# Designing a minibinder against an Arthrobacter HPt domain

The target was an HPt domain-containing protein from Arthrobacter; the sequence below may be one domain of a longer protein. HPt domains are helical modules that relay phosphoryl groups in bacterial signaling.

Target sequence: MAAHDLPPLLDLTQLWAMESDFPSPEPVHRFVEDFILIWNDRLMRLRSALADGDHPTAVNVLLGIKVSSVMIGAKQLRYVAGNIEAELRGGTAEVTESLLDALAECGTQTIHQLSREYLHRTSLYG

The binder was a minibinder of 64 residues.

Starting binder sequence: MEAEREFERYRRKFKRHFRKIFDEYLEEEAEFYDDEELERLRAAFRENIRRAIRRLREYLFEKR

Folding the sequences together gives this model.
């Protein structure tokens, strides 16, 4: 897929809409902080499942990543996780290292942008 | 009792927002999955919302 066809890394519209239902941003901030907190554990569990050939567990972890990405507005992370899931559904014995590296990089960029552009920016204006 | 009532109000709001987002996502994805795969997606959603609600409870009772 060409680079200009990629979804944005993060779309904050959903988080802002959610914030509008609360008297403060803190409930939504805690949800976002938890996503950040558990990201490396999710990635580690995926890598372990793939190393063990445990495709059912790997798919379950990927579905968790996809759903949490949808919930937070991480559109690119959802897309990359979907690519790996499609490889596993296609009966591929191995997911390529480049796909795993892309997922890891996308996750790192996503949590950095959540920290700097959502959590930090809201704090500055709050 | 005040914290519990506040938690129930916030919990309903979290469920409403995430259910709406997830239902829209399922409409986009339904053609790509069979029924068993869709149920796995729903299970993943239930786990993620349960986790979000647990953190919400922790926040509301810890800020007291």
């Amino acid at each position: 897929m060409a680079a200009h066809d990629l979804p944005p890394l993060l779309d904050l519209t959903q988080l802002w809409a959610m914030e509008s239902d609360f008297p403060s941003p803190e409930p939504v901030h805690r949800f976002v902080e938890d996503f950040i907190l558990i990201w490396n554990d999710r990635l580690m569990r995926l890598r372990s499942a793939l190393a063990d050939g445990d495709h059912p567990t790997a798919v379950n972890v990927l579905l968790g990543i996809k759903v949490s990405s949808v919930m937070i507005g991480a559109k690119q992370l959802r897309y990359v996780a979907g690519n790996i899931e499609a490889e596993l559904r296609g009966g591929t014995a191995e997911v390529t290292e480049s796909l795993l590296d892309a997922l890891a990089e996308c996750g790192t960029q996503t949590i950095h942008q959540l920290s700097r552009e959502y959590l930090h920016r809201t704090s500055l204006y709050g | 009792m005040e914290a519990e009532r506040e938690f129930e109000r916030y919990r309903r709001k979290f469920k409403r927002h995430f259910r709406k987002i997830f239902d829209e996502y399922l409409e986009e994805e339904a053609e790509f999955y069979d029924d068993e795969e869709l149920e796995r997606l729903r299970a993943a959603f239930r786990e993620n919302i349960r986790r979000a609600i647990r953190r919400l409870r922790e926040y509301l009772f810890e800020k007291r």

The site lay mostly on the target's helices, with a short loop at Phe22, Pro23 and Ser24. Its nonpolar surface included Met18, Phe31, Leu63, Val67, Val70 and Met71. Charged residues surrounded it: Asp21, Glu26 and Asp34 on the acidic side, and Arg30, Lys66, Arg78 and Arg89 on the basic side.

The binder met this site with two helices. In the starting design, helix 1 placed Phe14, Phe18, Ile21 and Tyr25 against the target, while helix 2 contributed Leu41, Ala44, Phe45, Asn48 and Tyr59. Every structure and binding effect described here was computed; none was measured.

Each trial was compared with the incumbent, the best design so far.

## 1. Glutamate 37 to aspartate

Predicted effect of glutamate 37 to aspartate: neutral for binding. The incumbent was kept. Glu37, on helix 2 of the binder, had only a marginal contact with target Arg89. The shorter Asp37 was modelled in a salt bridge with that arginine. Both side chains carry a negative charge, so the basic neighbor may have been served about equally well by either.

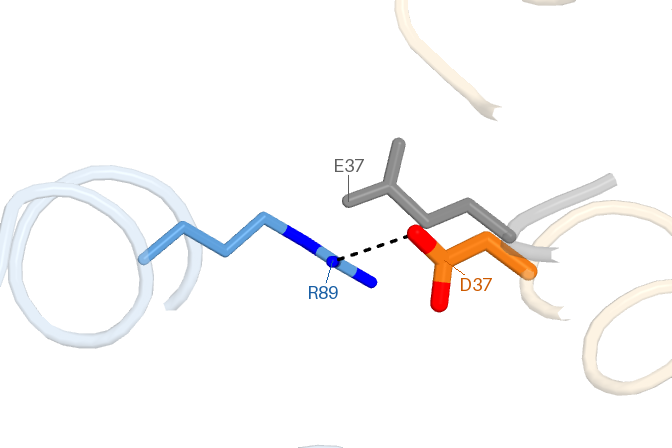
Binder mutation glutamate 37 to aspartate near target Arg89, with the old side chain in gray, the new one in orange and the target residue in blue. In every panel, a dashed line is a polar contact in that particular model; the discussion ignores those that don't recur across predictions.

## 2. Phenylalanine 18 to glutamate

Once phenylalanine 18 was changed to glutamate, binding was expected to decrease relative to the incumbent, which stayed in place. Phe18 sat on helix 1 against target Met18, Phe31 and Met71. Glu18 still touched Phe31 and Met71 but lost Met18. The likely reason is polarity: a charged group gains little from a nonpolar pocket and pays a cost for leaving water.

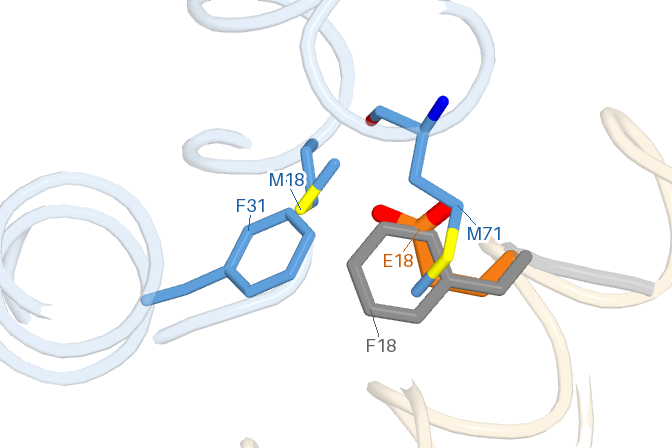
Binder mutation phenylalanine 18 to glutamate, shown with target Met18, Phe31 and Met71.

## 3. Tyrosine 25 to glutamate

With tyrosine 25 changed to glutamate, the binder was expected to bind less tightly, and the incumbent remained. Tyr25, on helix 1, had rested on target Val70 and Arg78. Glu25 kept Val70 and formed a salt bridge with Arg78, but binder Glu28 lost its own salt bridge with that same arginine. The new charge pair thus seems to have replaced an old one, at the expense of an aromatic ring.

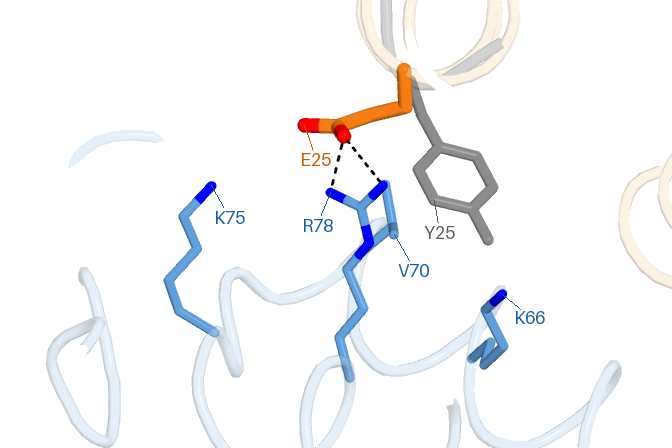
Binder mutation tyrosine 25 to glutamate, shown with target Lys66, Val70, Lys75 and Arg78.

## 4. Alanine 44 to histidine

Predicted effect of alanine 44 to histidine: favorable for binding. This design became the new incumbent, so His44 was carried forward. Ala44, on helix 2, had made small nonpolar contacts with target Leu63 and Val67. His44 kept both, reached Asn60 and Gly64, and hydrogen-bonded to the side chain and backbone of Asn60. A larger side chain able to make both polar and nonpolar contacts probably suited this mixed patch better than a methyl group.

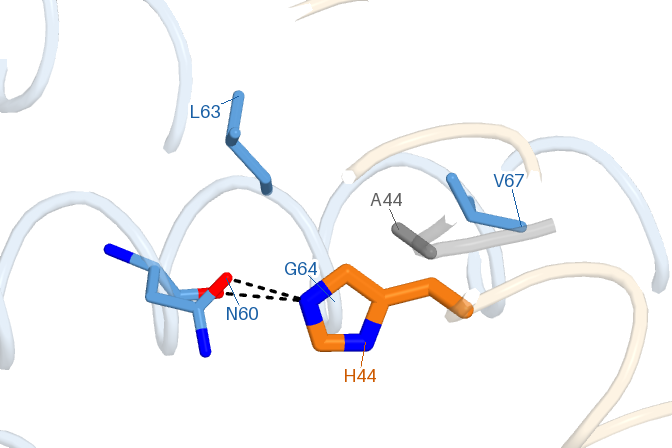
Binder mutation alanine 44 to histidine, shown with target Asn60, Leu63, Gly64 and Val67.

## 5. Arginine 40 to leucine

Once arginine 40 was changed to leucine, binding was expected to stay level with the incumbent, which was retained. Residue 40 lay on helix 2 beside target Leu63, and both side chains touched that leucine. Arginine has a long hydrocarbon portion, which may explain why a fully nonpolar side chain offered no clear advantage.

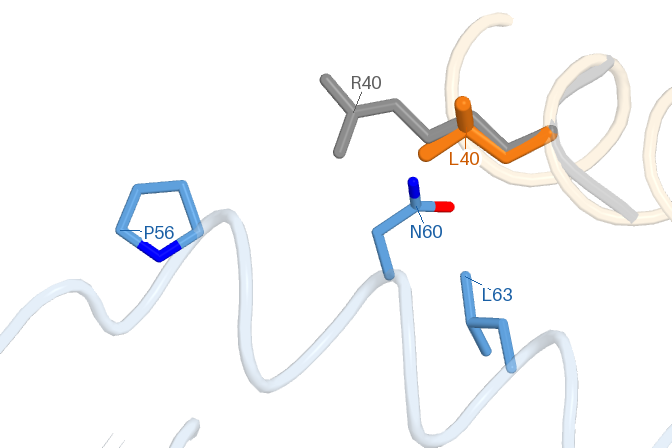
Binder mutation arginine 40 to leucine, shown with target Pro56, Asn60 and Leu63.

## 6. Phenylalanine 18 to methionine, glutamate 37 to leucine, isoleucine 49 to valine

With these three mutations together, the binder was expected to bind just as tightly, and the incumbent did not change. Met18 kept target Phe31 and Met71 but lost Met18 of the target. Leu37 exchanged a salt bridge with Arg89 for nonpolar contact, and Val49 lost touch with Met71. Binder Ile21 and Phe22 both gained contact with Met71, which may have offset some of the losses. The separate contributions are unknown.

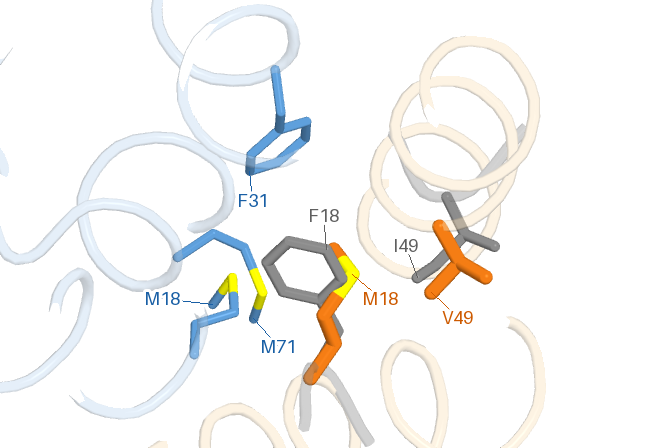
Binder mutations phenylalanine 18 to methionine and isoleucine 49 to valine, shown with target Met18, Phe31 and Met71.

## 7. Glutamate 28 to tryptophan, glutamate 29 to glutamine, phenylalanine 45 to glutamate

Predicted effect of this triple mutation: strongly unfavorable for binding. The incumbent stood. On helix 1, Glu28 and Glu29 had formed salt bridges with target Arg78, and Glu29 also with Lys66. Trp28 made no lasting contact, and Gln29 kept only a weak one with Lys66. On helix 2, Phe45 had rested on Met71, where Glu45 made only slight contact. The set removed negative charge facing basic residues and placed it beside nonpolar ones, a plausible cause of the large loss, though no single mutation can be blamed.

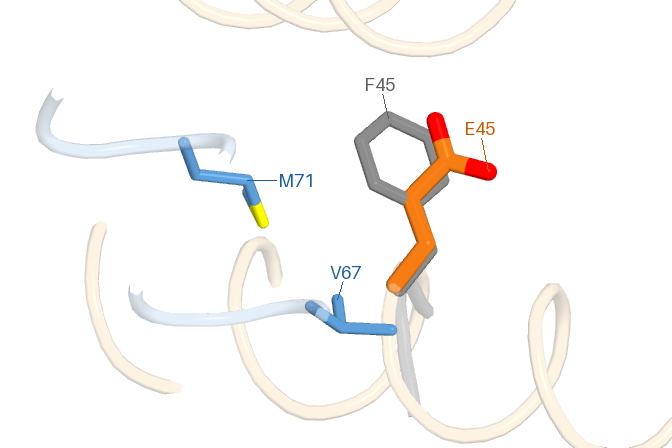
Binder mutation phenylalanine 45 to glutamate, shown with target Val67 and Met71.

## 8. Phenylalanine 18 to leucine

Once phenylalanine 18 was changed to leucine, binding was expected to stay level with the incumbent, which was kept. Leu18 held all three of the phenylalanine's neighbors, target Met18, Phe31 and Met71. Elsewhere, binder Lys13 lost its hydrogen bond to the backbone of Asp21. The pocket appears to accept a nonpolar side chain here without requiring an aromatic ring.

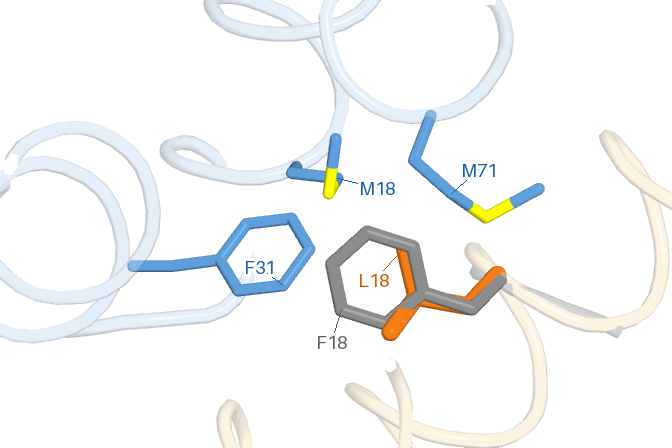
Binder mutation phenylalanine 18 to leucine, shown with target Met18, Phe31 and Met71.

## 9. Arginine 55 to lysine

With arginine 55 changed to lysine, the binder was expected to bind just as tightly, and the incumbent carried on. Arg55, on helix 2, had contacted target Asp34 and formed a salt bridge with it. Lys55 did the same. Positive charge was preserved opposite an acidic residue, which probably explains the level result.

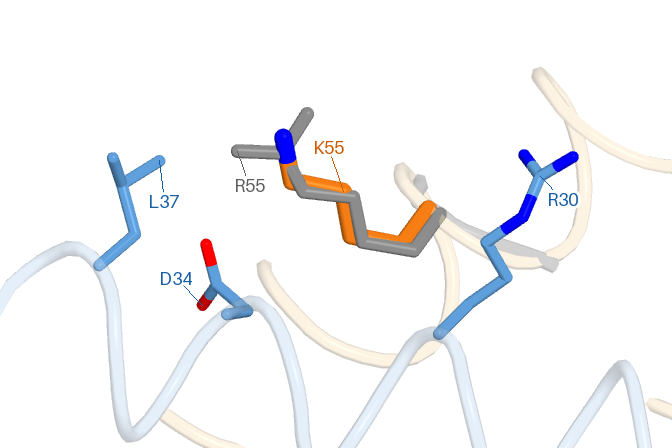
Binder mutation arginine 55 to lysine, shown with target Arg30, Asp34 and Leu37.

## 10. Tyrosine 10 to serine, phenylalanine 14 to tyrosine, glutamate 29 to tyrosine

Predicted effect of these three helix 1 mutations: unfavorable for binding. The incumbent was unchanged. Tyr10 had covered target Phe22, Pro23 and Pro27; the small Ser10 reached only Phe22. Tyr14 gained Met18 and a hydrogen bond to the backbone of Pro27, but lost Val28. Tyr29 gave up salt bridges with Lys66 and Arg78. Lost nonpolar cover and lost charge pairing may both have mattered; the trial cannot separate them.

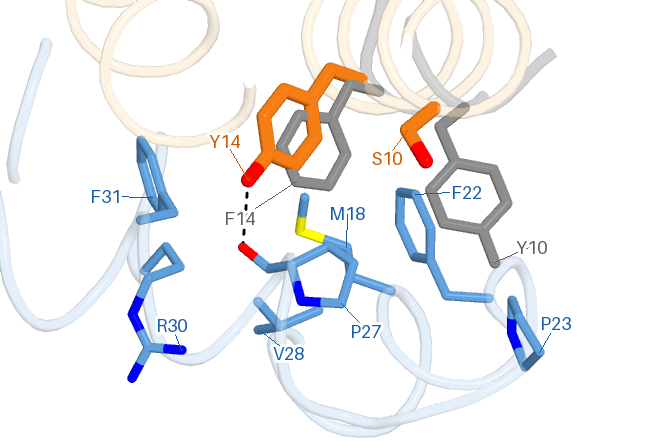
Binder mutations phenylalanine 14 to tyrosine and tyrosine 10 to serine, shown with target Met18, Phe22, Pro23, Pro27, Val28, Arg30 and Phe31.

## 11. Phenylalanine 22 to isoleucine, tyrosine 25 to glutamate, leucine 56 to histidine

Once these three mutations were made, binding was expected to decrease greatly relative to the incumbent, which remained. On helix 1, Ile22 exchanged target Val67 for Val70 and Met71. Glu25 formed salt bridges with Lys75 and Arg78, while binder Glu28 lost its bridge to Arg78. On helix 2, His56 still touched Pro27, as Leu56 had. Glutamate 25 had also been unfavorable alone, so it may have contributed, but the contacts do not explain why the predicted loss was so large.

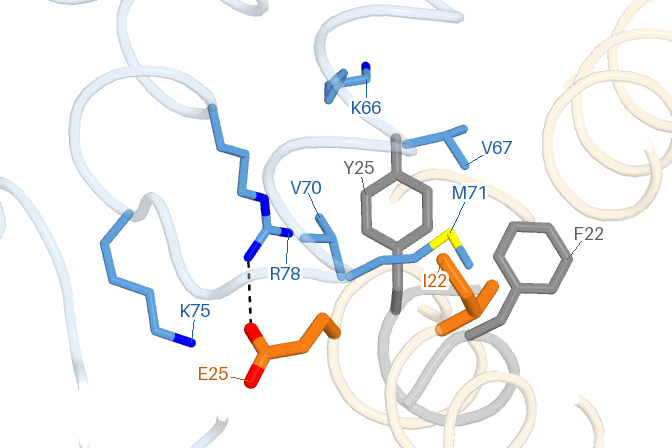
Binder mutations tyrosine 25 to glutamate and phenylalanine 22 to isoleucine, shown with target Lys66, Val67, Val70, Met71, Lys75 and Arg78.

## 12. Phenylalanine 18 to isoleucine

With phenylalanine 18 changed to isoleucine, the binder was expected to bind less tightly, so the incumbent was kept. Ile18 still touched target Met18, Phe31 and Met71, the same neighbors as phenylalanine. Binder Asn48 lost a hydrogen bond to target Arg42. The direct contacts do not explain the drop; isoleucine's different shape is one possible factor.

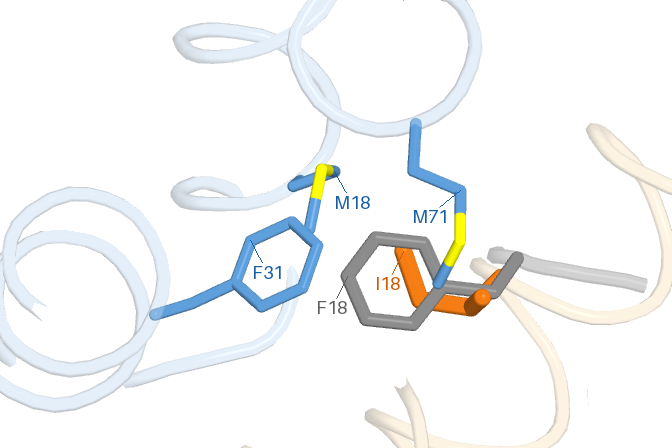
Binder mutation phenylalanine 18 to isoleucine, shown with target Met18, Phe31 and Met71.

## 13. Phenylalanine 45 to tyrosine

Predicted effect of phenylalanine 45 to tyrosine: neutral for binding. The incumbent was retained. Both side chains rested on target Met71 from helix 2. The aromatic ring was preserved, and the added hydroxyl made no new contact with the target, which fits an unchanged prediction.

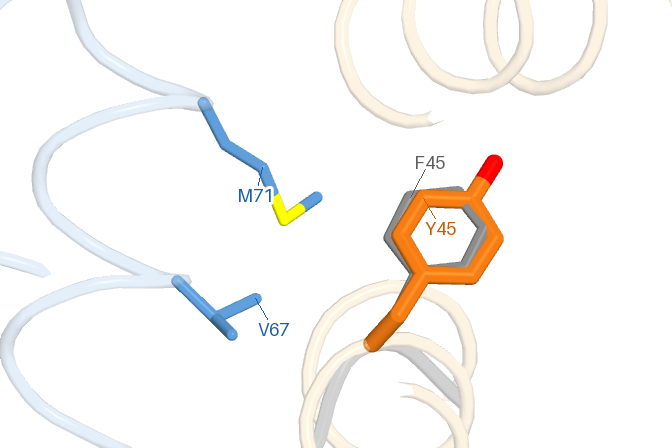
Binder mutation phenylalanine 45 to tyrosine, shown with target Val67 and Met71.

## 14. Arginine 5 to glutamate, phenylalanine 14 to methionine, tyrosine 59 to tryptophan

Once these three mutations were made, binding was expected to increase relative to the incumbent. The design replaced it, carrying forward Glu5, Met14 and Trp59 alongside His44. Residue 5 had no lasting target contact before or after. Met14 kept target Phe22 and Pro27, gained Met18 and lost Val28. Tyr59 had touched Glu26, Pro27 and Arg30 and hydrogen-bonded to Ser24; Trp59 lost that bond but spread over Pro23 and Ser24 as well. The larger aromatic surface may have helped, but the gain belongs to the set.

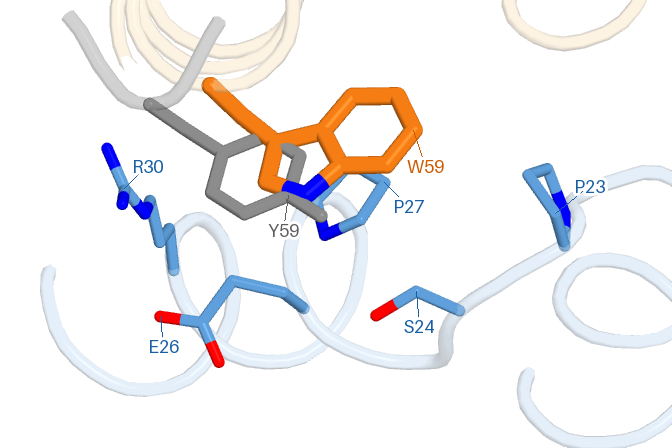
Binder mutation tyrosine 59 to tryptophan, shown with target Pro23, Ser24, Glu26, Pro27 and Arg30.

## 15. Tyrosine 25 to phenylalanine, aspartate 35 to glutamate, arginine 40 to leucine

With these three mutations, the binder was expected to bind just as tightly, leaving the incumbent in place. Phe25 kept target Val70 and Arg78. Residue 35 touched nothing on the target in either form. Leu40 held Leu63 and added Asn60. Overall, nonpolar contact was maintained, consistent with a level result.

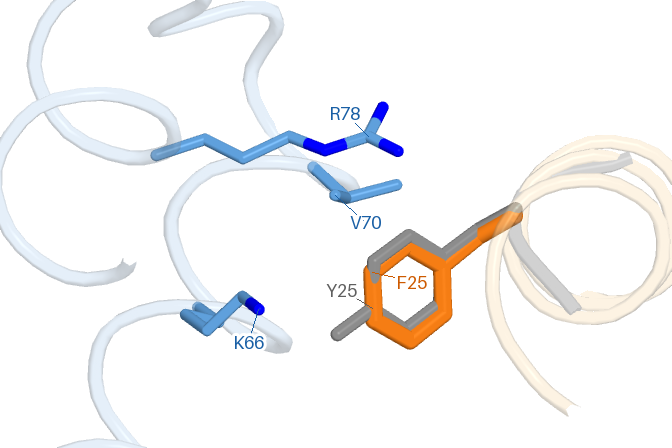
Binder mutation tyrosine 25 to phenylalanine, shown with target Lys66, Val70 and Arg78.

## 16. Leucine 41 to arginine, asparagine 48 to threonine, glutamate 58 to methionine

Predicted effect of these three helix 2 mutations: unfavorable for binding. The incumbent was not replaced. Arg41 kept target Leu63 and formed a salt bridge with Glu85, but lost Val67 and came close to the like charges of Lys66 and Arg89. Thr48 kept Phe31 and Met71 but lost the hydrogen bond to Ser68. Met58 lost a slight contact with Arg30. Charge repulsion around Arg41 is one plausible contributor, though the set hides each mutation's share.

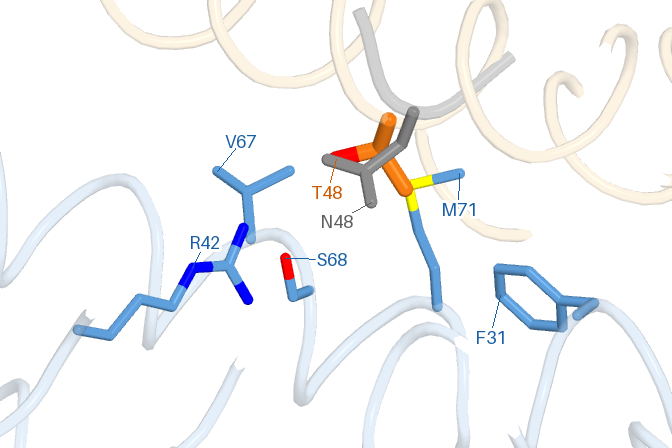
Binder mutation asparagine 48 to threonine, shown with target Phe31, Arg42, Val67, Ser68 and Met71.

## 17. Phenylalanine 18 to leucine, tyrosine 25 to phenylalanine, arginine 55 to lysine

Once these three mutations were made, binding was expected to stay level with the incumbent, which held. Leu18 kept target Met18, Phe31 and Met71. Phe25 kept Val70 and Arg78 and added Lys66. Lys55 still touched Arg30 and Asp34, without the arginine's salt bridge to Asp34. Each replacement broadly preserved the character of the original side chain, which may be why the combination was tolerated.

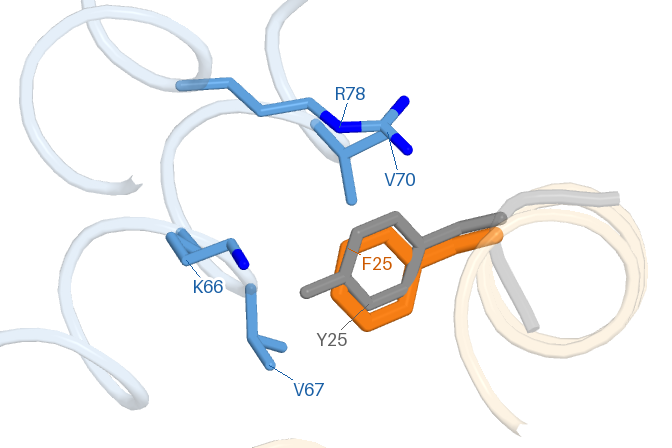
Binder mutation tyrosine 25 to phenylalanine, shown with target Lys66, Val67, Val70 and Arg78.

## 18. Arginine 19 to glutamate

With arginine 19 changed to glutamate, the binder was expected to bind just as tightly, and the incumbent stayed. Residue 19, on helix 1, had no lasting target contact in either form, so even a reversal of charge probably mattered little. Binder Asn48 lost contact with target Phe31 and its hydrogen bond to Ser68, without a clear predicted penalty.

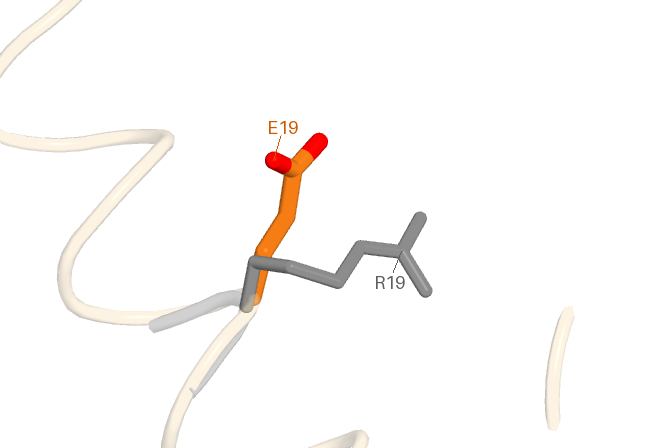
Binder mutation arginine 19 to glutamate, with no target residue close enough to be drawn.

## 19. Tyrosine 25 to phenylalanine

Predicted effect of tyrosine 25 to phenylalanine, tested alone: neutral for binding. The incumbent was kept. Phe25 rested on target Val70 and Arg78 just as Tyr25 had. The hydroxyl therefore seems dispensable, while the ring itself was preserved.

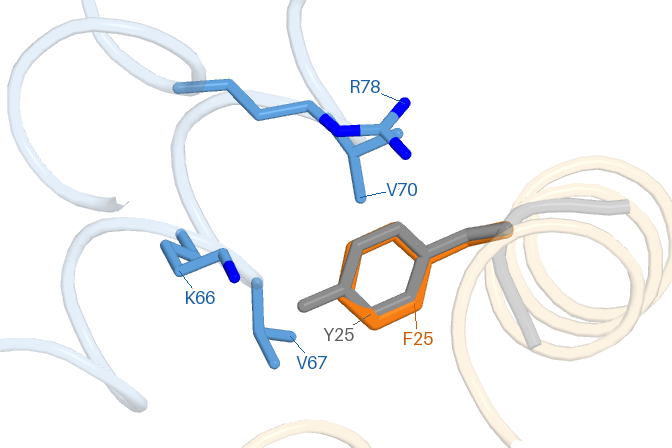
Binder mutation tyrosine 25 to phenylalanine, shown with target Lys66, Val67, Val70 and Arg78.

## The overall best design

The best design was the one from trial 14. It differed from the start by Glu5, Met14, His44 and Trp59, and was predicted to bind better than the starting design.

Final binder sequence: MEAEEEFERYRRKMKRHFRKIFDEYLEEEAEFYDDEELERLRAHFRENIRRAIRRLREWLFEKR

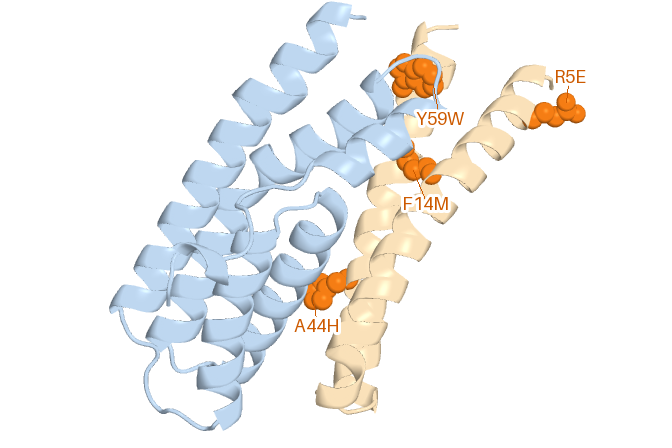
The whole final complex, with the target in pale blue, the binder in pale orange and the side chains that differ from the start as orange spheres.

## What this target wants from a binder

The predictions favor a nonpolar core on helix 1. Position 18 faces target Met18, Phe31 and Met71, where phenylalanine or leucine suited and glutamate or isoleucine did not; methionine was tolerated within a set. Position 25 favors an aromatic ring against Val70 and Arg78, with or without a hydroxyl. Glutamate there was unfavorable despite its salt bridge.

On helix 2, histidine at position 44 has the clearest support, because it was tested alone beside Asn60, Leu63, Gly64 and Val67. Position 45 accepts phenylalanine or tyrosine against Met71. Tryptophan 59 and methionine 14 are promising around Phe22 and Pro27, but they improved the prediction only together, alongside a mutation at position 5.

At the rim, charge should complement the target: lysine or arginine at position 55 near Asp34, and probably glutamates at 28 and 29 near Lys66 and Arg78. Position 37 is more forgiving, and position 40 accepts arginine or leucine.

The main things to avoid are acidic side chains in the nonpolar core and, more tentatively, added positive charge near Lys66 and Arg89. A new salt bridge is not enough by itself if it costs nonpolar contact or merely replaces an existing charge pair.